# Shaping a helical minibinder for an EF-hand protein

The target is a eukaryotic EF-hand domain-containing protein, or possibly one domain of it: IVADQLTKVQIAEFKEAFPLFDKDGNGTITTKELATVMWSLGQNPTEAELQDMINEVDADGIGTIDFPEFLLTMMARKMKDADSKEEIREALCVFDKEGNGYINAAELHHVMTNLGEKLTDEEVDEMIGEFVQMMTAK

The starting binder has 83 residues: NEEIEKIKERFRKRGRRWAKRFVKIFVRLDKERLEALEEGDEEEAEEYEEALEQLIFIYLILMSMYENHGANVLKEVEEEENQ

Predicted starting complex, target first:
Amino acid sequence: IVADQLTKVQIAEFKEAFPLFDKDGNGTITTKELATVMWSLGQNPTEAELQDMINEVDADGIGTIDFPEFLLTMMARKMKDADSKEEIREALCVFDKEGNGYINAAELHHVMTNLGEKLTDEEVDEMIGEFVQMMTAK
Amino acid sequence: NEEIEKIKERFRKRGRRWAKRFVKIFVRLDKERLEALEEGDEEEAEEYEEALEQLIFIYLILMSMYENHGANVLKEVEEEENQ
């Protein structure tokens, strides 16, 4: 799937860039370094975009970002990119065969079962159960 | 406007909780990948790496669906207020 290949390239780029700024080797970078890391990845966020990203990952004001938080932030930004929106839309057809904006639970379970070799049953159940509730809530 | 802002905040909070669940799972899988490398089990480490990549792929899809769901709910609320 095209979206799967794009994700692999992005993950590899982020994995290579993050340690360059992890000066202490403790798995974190500072929020001050976020812009520099993004610039090294060919990104050019505005000041407002940077502040929004910092607010989402550093709500407690700790001033550091670990790699999973950085990855989620970069993935959220990538979702707003026009080329990525098209690729994500194509992948969504797998889960929303009726085109009504609701998830096909059977297809989601199939995908999560493939991950389930490395996820616990509890993790799978919690992820799917919470997501289904999120998608039915107003 | 006040009702709309409350709805946006609820969706924001739910999305953040969901993202934190992915962070917890990601951290566990990455820790197990590193442990496999330390033990010299390169095949097991590669399996975890593939699982991590698939986890991110699923996250992107599900969060895109969730954002669309939120937009639809807000549209419905705006239409009801205009009637």
């Amino acid at each position: 799937i095209v979206a799967d290949q794009l994700t692999k390239v992005q993950i590899a780029e982020f994995k290579e860039a993050f340690p360059l700024f992890d000066k202490d080797g403790n798995g974190t970078i500072t929020t001050k370094e976020l812009a520099t890391v993004m610039w090294s990845l060919g990104q050019n966020p505005t000041e407002a975009e940077l502040q929004d990203m910092i607010n989402e990952v550093d709500a407690d004001g700790i001033g550091t970002i670990d790699f999973p938080e950085f990855l989620l932030t970069m993935m959220a930004r990538k979702m707003k990119d026009a080329d990525s929106k098209e690729e994500i839309r194509e992948a969504l057809c797998v889960f929303d065969k009726e085109g009504n904006g609701y998830i096909n639970a059977a297809e989601l379970h199939h995908v999560m079962t493939n991950l389930g070799e490395k996820l616990t049953d509890e993790e799978v159940d919690e992820m799917i159960g919470e997501f289904v509730q999120m998608m039915t809530a107003k | 406007n006040e009702e709309i802002e409350k709805i946006k905040e609820r969706f924001r909070k739910r999305g953040r909780r969901w993202a934190k669940r992915f962070v917890k799972i990601f951290v566990r899988l990455d820790k197990e990948r590193l442990e496999a490398l330390e033990e010299g089990d390169e095949e097991e480490a590669e399996e975890y790496e593939e699982a991590l990549e698939q986890l991110i792929f699923i996250y992107l899809i599900l969060m895109s669906m969730y954002e669309n769901h939120g937009a639809n709910v807000l549209k419905e609320v705006e239409e009801e207020e205009n009637q």

The site is mostly helical. Nonpolar target residues such as L71, M75, L115, M127 and F131 meet the binder's two helices, while the target's acidic E56, E123, E126 and E130 pair with arginines on binder helix 1.

Every structure and binding outcome here comes from computation, not experiment. Each variant is built on, and compared with, the best design so far, called the incumbent. Mutations always refer to the binder.

## E47Q/F57L

What happens when helix 2 gives up a charge and an aromatic ring?

Prediction: The ranking is about the same, and the starting design stays. Position 47 trades its salt bridge with target K118 for a hydrogen bond, while position 57 moves from target A91 to A3 and D4. The new contacts may offset the old.

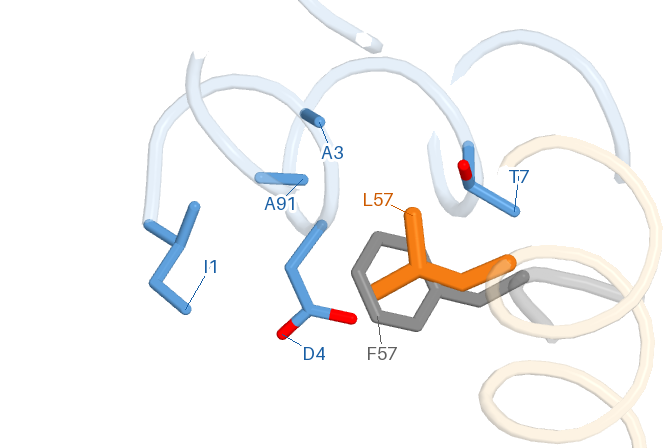
F57L near target A3, D4 and A91, with the old side chain gray, the new one orange and target residues blue. These views use one predicted model apiece and draw its polar contacts as dashes; the text follows the consensus of the predictions, so the two can differ.

## L60F/L62P

How do phenylalanine and proline fare in place of two helix 2 leucines?

Prediction: Computed binding is essentially unchanged, so neither is kept. Binder F60 reaches beyond target M79 to M75 and I88, while P62 retains target F131 but loses L108. Proline usually strains a helix, and the ring's wider reach may compensate.

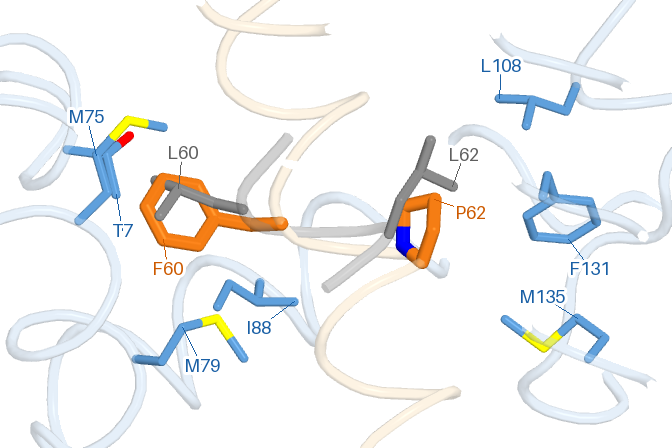
L60F/L62P among target M75, M79, I88, L108 and F131.

## K20R/F26Y/I56V/L62M

What do four conservative mutations across both helices do?

Prediction: Predicted affinity is higher, and this becomes the incumbent. Binder Y26 extends from target L71 to F67 and P68, and V56 exchanges target T7 for L71 while keeping I11 and M75. Binder M62 keeps leucine's partners, and R20 only grazes target A59 and D60. Broader aromatic contact could help, but no mutation is tested alone.

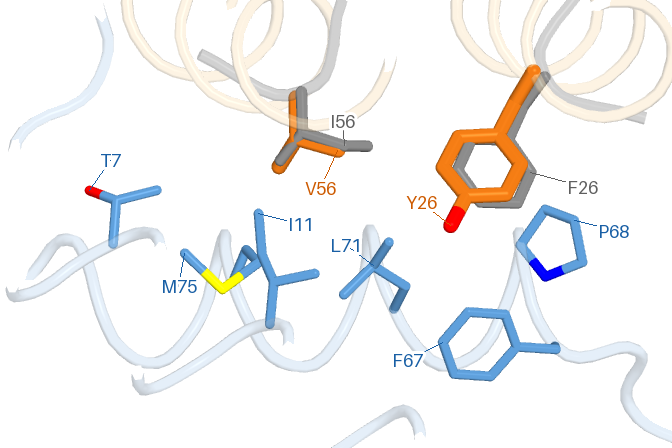
I56V and F26Y beside target I11, F67, P68, L71 and M75.

## R16L/Y48F/I58L/Y59F

What if an arginine and two hydroxyls go, and isoleucine becomes leucine?

Prediction: This variant ranks worse. Position 16 moves from target A59 to E69 and L72, position 58 from target L115 to M112, and position 59 from target L72 to M75. Binder F48 still lies against target K118. Elsewhere, binder E49 loses its salt bridge to target K15, so the cost may be spread out.

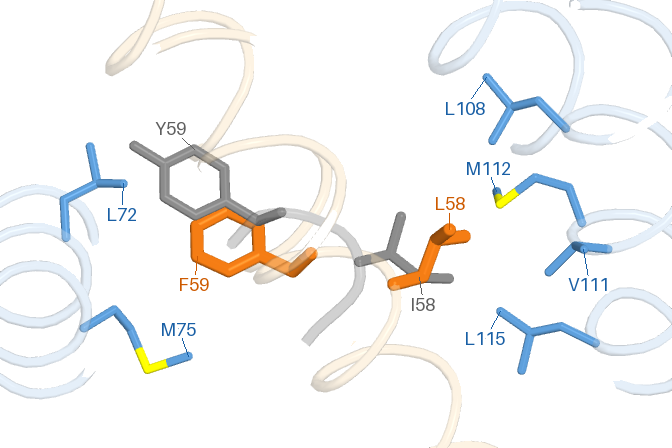
I58L and Y59F with target L72, M75, V111, M112 and L115.

## R21I/L60P

What follows from isoleucine in helix 1 and proline in helix 2?

Prediction: Computed binding goes down sharply, and the binder cannot be placed reliably. In the incumbent, R21 forms salt bridges with target E126 and E130, and L60 rests on target M75. Isoleucine cannot pair with acids, and proline may distort the helix; either could be responsible.

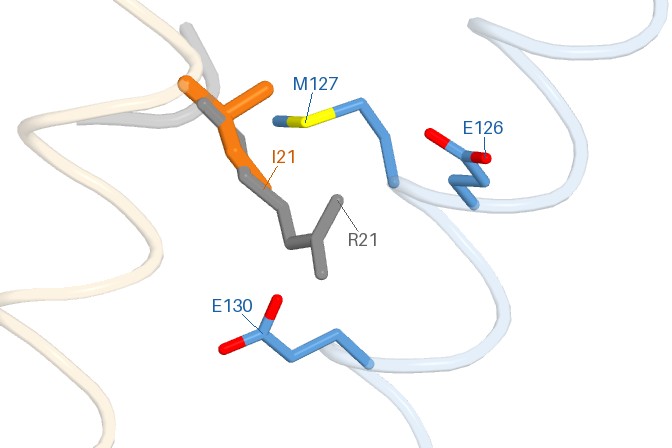
R21I laid onto the incumbent's pose, near target E126, M127 and E130.

## R21I/V27R

Suppose R21I comes with a new arginine further along helix 1 instead?

Prediction: The pair comes out far behind, with no dependable binding geometry. The incumbent's V27 only brushes target P68, so removing the R21 salt bridges is the likelier cause.

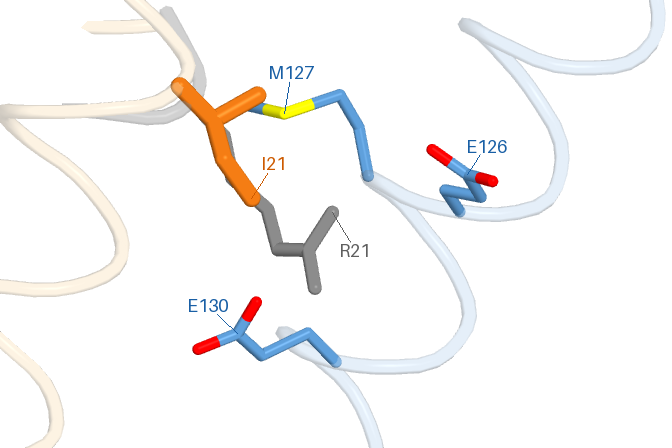
R21I superimposed on the incumbent's pose beside target E126, M127 and E130.

## L60P/H69K

And if L60P is paired with a lysine later in helix 2?

Prediction: Predicted affinity is much lower, and the pose is uncertain. The incumbent's H69 hydrogen-bonds to the backbone of target M134, M135 and A137, a fit that flexible lysine may not reproduce. Proline at 60 is again suspect, though never isolated.

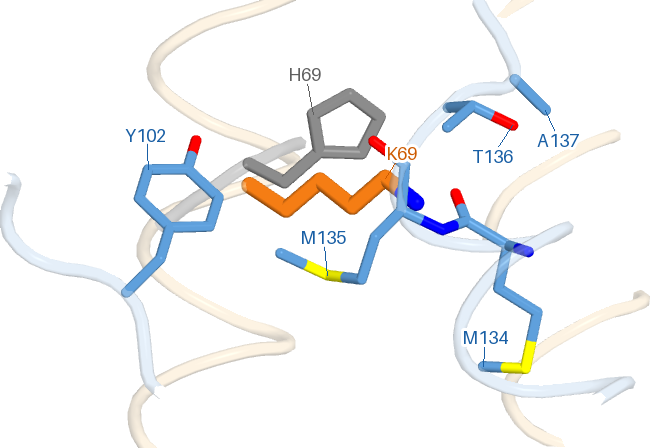
H69K laid onto the incumbent's pose, near target M134, M135 and A137.

## R14F/E53D/M65R/E67N

How does the binder respond to losing one arginine, gaining another and shortening two side chains?

Prediction: It ranks far worse, and no trustworthy pose emerges. The incumbent's M65 sits among target L92, Y102, I103 and F131, where burying a charge is probably costly. The mutations may also disturb binder R14's hydrogen bond to target K138 and E53's contact with target K8 and I11. Binder E67 has no steady partner to lose.

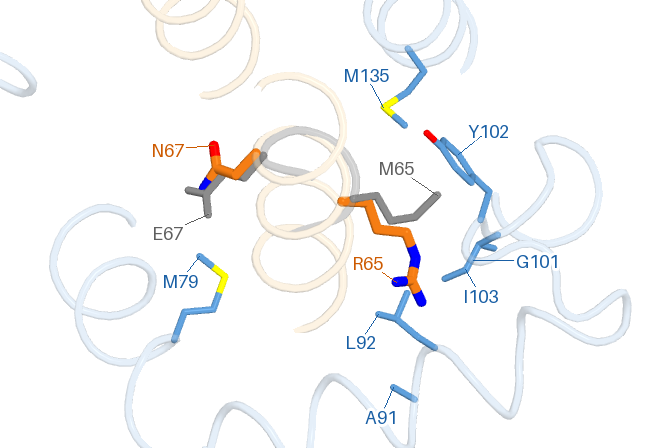
M65R and E67N overlaid on the incumbent's pose, with target M79, L92, Y102 and I103.

## R10E/F11V/R17Q/F57L

What happens when three mutations early in helix 1 join F57L?

Prediction: The set is predicted to destabilize the complex greatly. Positions 10 and 11 release target K138, position 17 loses its salt bridge to target E130, and L57 scarcely reaches target A91. Since F57L appeared earlier in a neutral variant, the helix 1 losses look more important.

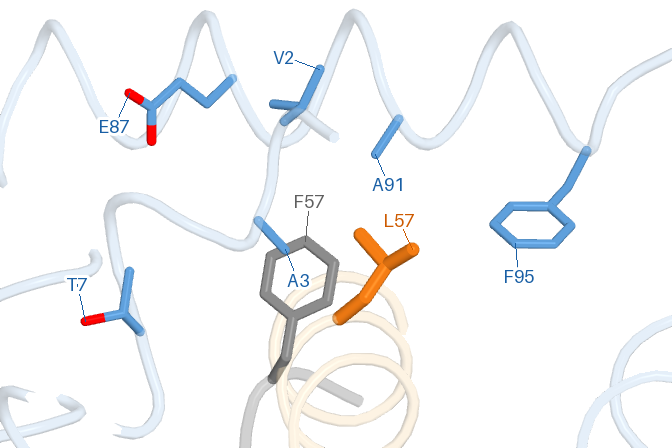
F57L near target A3, E87 and A91.

## F57M/E67D

What about methionine at 57 and a shorter acid at 67?

Prediction: Computed binding goes down. Binder F57 touches target A3, E87 and A91, whereas methionine finds no lasting contact, and D67 only skims target M79. A rigid ring may span this space better than a flexible chain.

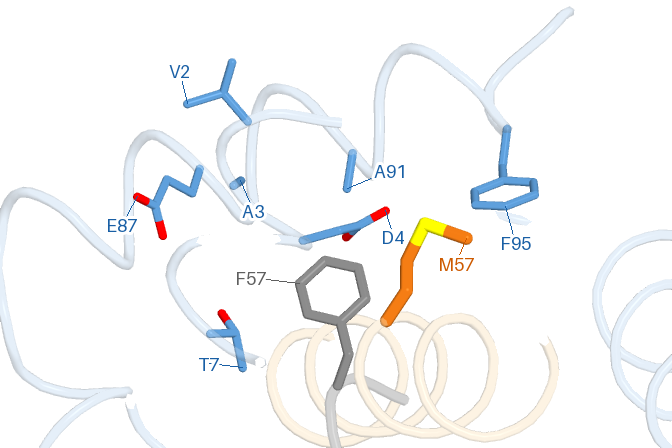
F57M near target A3, E87 and A91.

## V23A/V27R

What if two helix 1 valines become alanine and arginine?

Prediction: This variant comes out ahead and is the new incumbent. Binder R27 lies against target P68 and forms salt bridges with D66 and E69, which valine cannot do. The smaller A23 eases off target P68. Charge pairing plausibly drives the gain, which also points to R21I as the liability in R21I/V27R.

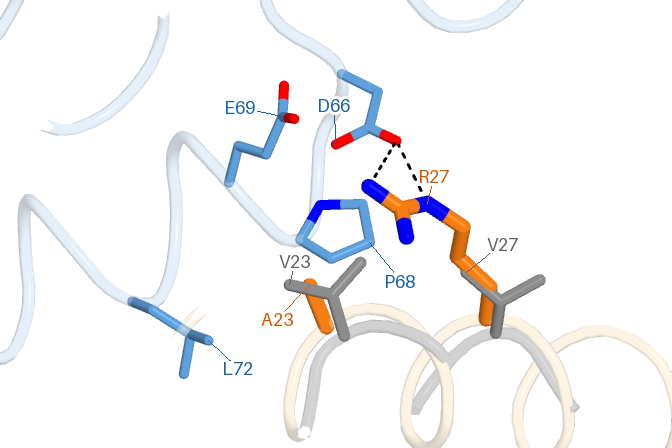
V27R and V23A with target D66, P68, E69 and L72.

## R17S/I25W

How does helix 1 take a small serine and a bulky tryptophan?

Prediction: Predicted affinity is lower. Binder W25 adds target E126 to isoleucine's partners, E123 and M127, but S17 cannot keep the salt bridge to target E130. Binder F11 and R14 also let go of target K138. The added bulk apparently does not repay these losses.

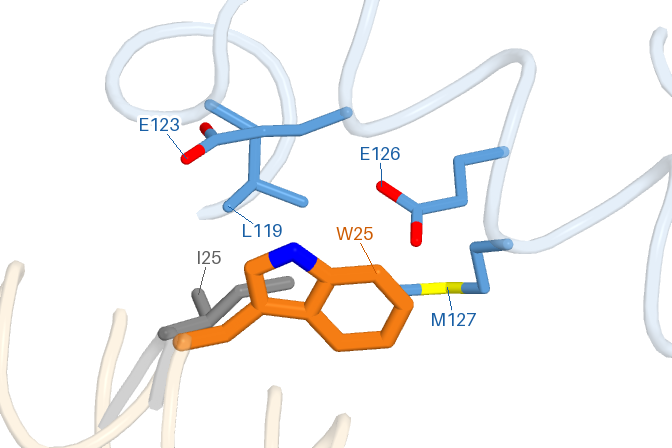
I25W beside target L119, E123, E126 and M127.

## A19R/L60V

What comes of an arginine at 19 and a smaller branched residue at 60?

Prediction: The pair is predicted to stabilize the complex, and both are carried forward. Where alanine hardly reaches target L72, R19 rests against it, pairs with target E69 and hydrogen-bonds to the backbone of target E56. Binder V60 keeps target M75 and adds I88, while binder R12 and R16 gain salt bridges to target E56. Better charge matching and nonpolar fit may both contribute.

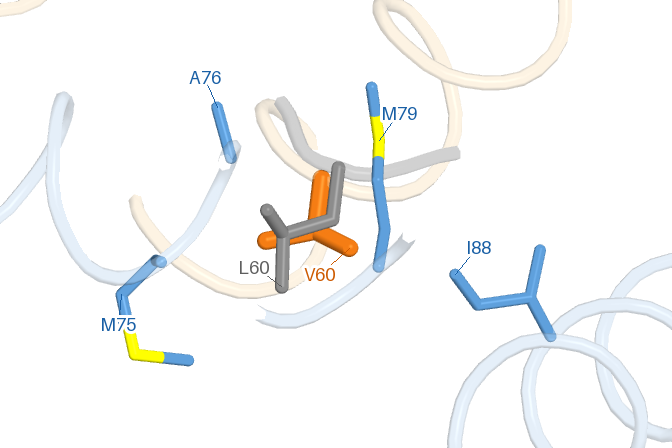
L60V among target M75, A76, M79 and I88.

## R28G/Q54R/I58E/Y59K

What if helix 2 gains three charges while helix 1 trades arginine for glycine?

Prediction: The variant falls far behind, without a credible pose. The incumbent's Q54 and I58 cover target L115, I58 also meets target V111, and Y59 meets target L72. Charges probably suit this greasy surface poorly. Glycine also removes the side chain that pairs with target E123.

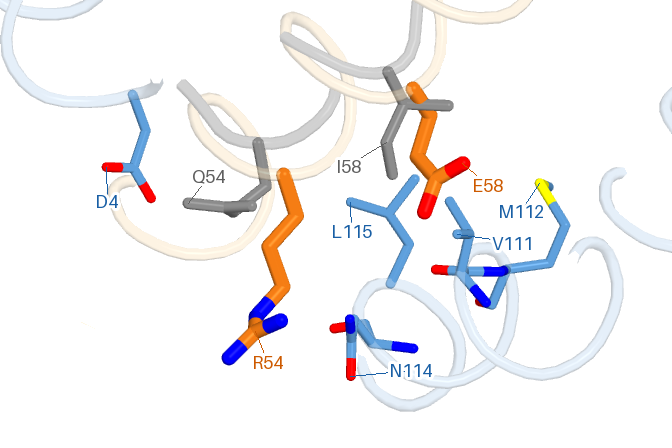
I58E and Q54R laid onto the incumbent's pose, near target V111, M112 and L115.

## R27E/I61V

What does reversing the charge at 27 do, alongside a trim at 61?

Prediction: Computed binding goes down. Binder E27 still touches target P68, but its negative charge sits near target D66 and arginine's salt bridges are gone. Binder V61 makes firmer contact with target A91 and L92 and adds F95, so the charge reversal is the likelier cause.

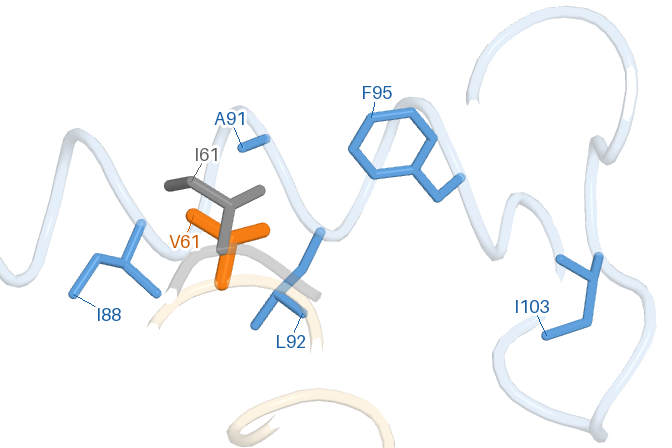
I61V with target I88, A91, L92 and F95.

## R16K/I25Y/Y66W/V73T

How do two larger aromatics fare together with lysine and threonine?

Prediction: The combination ranks worse. Binder Y25 gains hydrogen bonds to target E126 and the E123 backbone. However, position 16 loses its salt bridge to target E56, position 66 loses target M135, and position 73 loses target K138. These losses may outweigh the local gain.

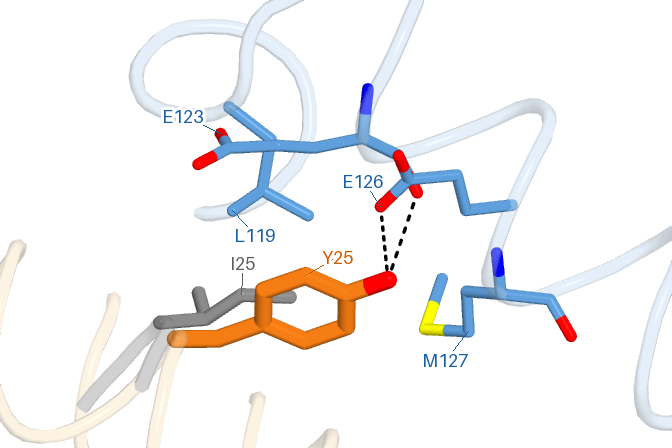
I25Y beside target L119, E123, E126 and M127.

## R14Y/Y26F

What if position 14 becomes tyrosine and position 26 returns to phenylalanine?

Prediction: Predicted affinity is lower. Binder Y14 settles against target M134 and A137, which arginine only grazes, and F26 keeps all of tyrosine's partners. Binder R12 loses its salt bridge to target E56, but the contacts at the mutated positions do not explain the result.

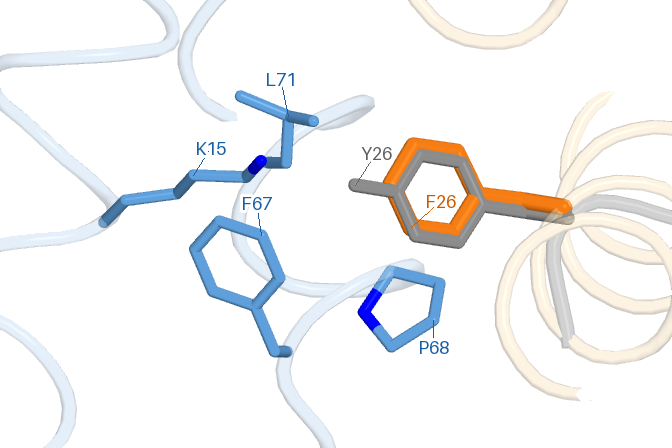
Y26F near target F67, P68 and L71.

## R20A/Y59F/V60L/E67L

What follows when four positions become more hydrophobic?

Prediction: Computed binding drops steeply, and the binder shifts on the target. Position 59 moves from target L72 to F18, position 60 from target I88 to L71, and position 67 from target M79 to P68. Binder A20 has no steady contact, and R12 and R16 lose contacts with target E56. The extra nonpolar surface may encourage a poorer arrangement.

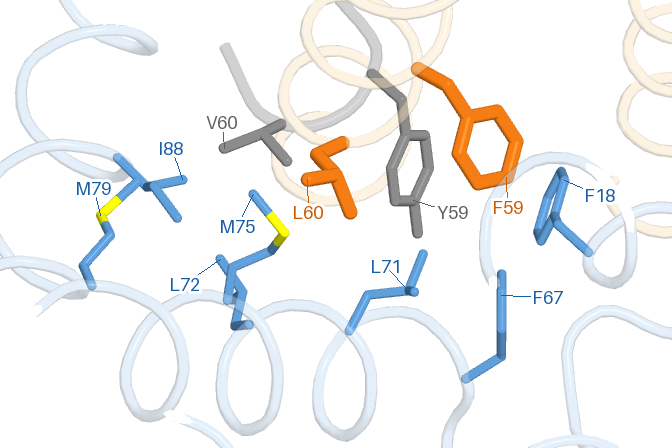
V60L and Y59F with target F18, L71, L72, M75 and I88.

## R28Q/V56S

What do neutral polar residues do at 28 and 56?

Prediction: The pair comes out behind. Binder Q28 loses arginine's salt bridge to target E123 and its hydrogen bond to the target K118 backbone. Binder S56 only brushes target I11 and L71, whereas valine fits against both and M75. Either loss could matter.

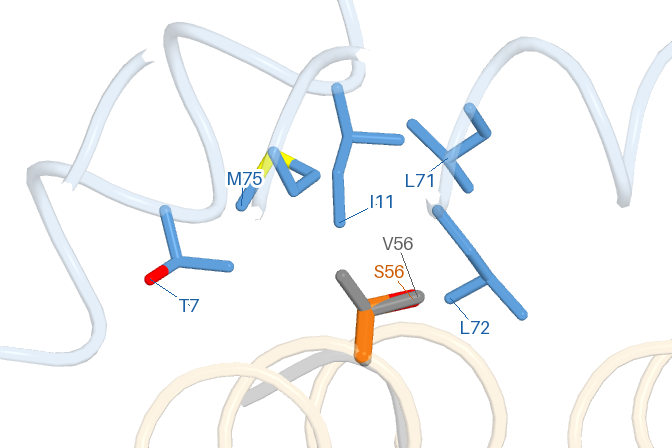
V56S near target I11, L71 and M75.

## What the target wants from a binder

The best design overall is the A19R/L60V variant, which carries A19R/K20R/V23A/F26Y/V27R/I56V/L60V/L62M relative to the start. It ranks far better than the starting design, and its interface is predicted with confidence.

Its sequence is: NEEIEKIKERFRKRGRRWRRRFAKIYRRLDKERLEALEEGDEEEAEEYEEALEQLVFIYVIMMSMYENHGANVLKEVEEEENQ

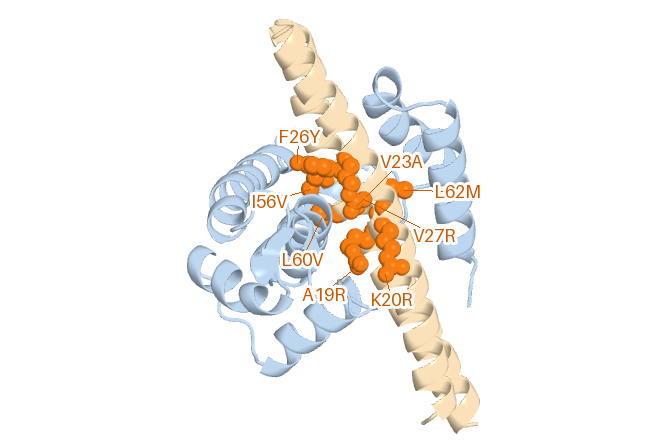
The final complex, with the target pale blue, the binder pale orange and side chains that differ from the start as orange spheres.

On binder helix 1, the predictions favor arginines facing the target's acids: positions 12 and 16 at E56, 19 at E69, 27 at D66 and E69, 17 at E130, 21 at E126 and E130, and 28 at E123. Between them, binder W18, F22 and I25 cover target M127, and binder Y26 lies over target F67, P68 and L71.

On helix 2, they favor nonpolar side chains against nonpolar surface: valines at 56 and 60 on target M75, isoleucine at 58 on target V111 and L115, and methionines at 62 and 65 on target F131. The best design also keeps aromatics at 57, 59 and 66, and holds the target's C-terminal end with binder R10, F11, H69 and V73.

The predictions disfavor variants that remove the acid-facing arginines or bring an acid to 27, charges to 58, 59 or 65, serine to 56, or proline to 60. Added bulk or hydrophobicity is no dependable gain. Because every variant combines mutations, these preferences at single positions remain inferences.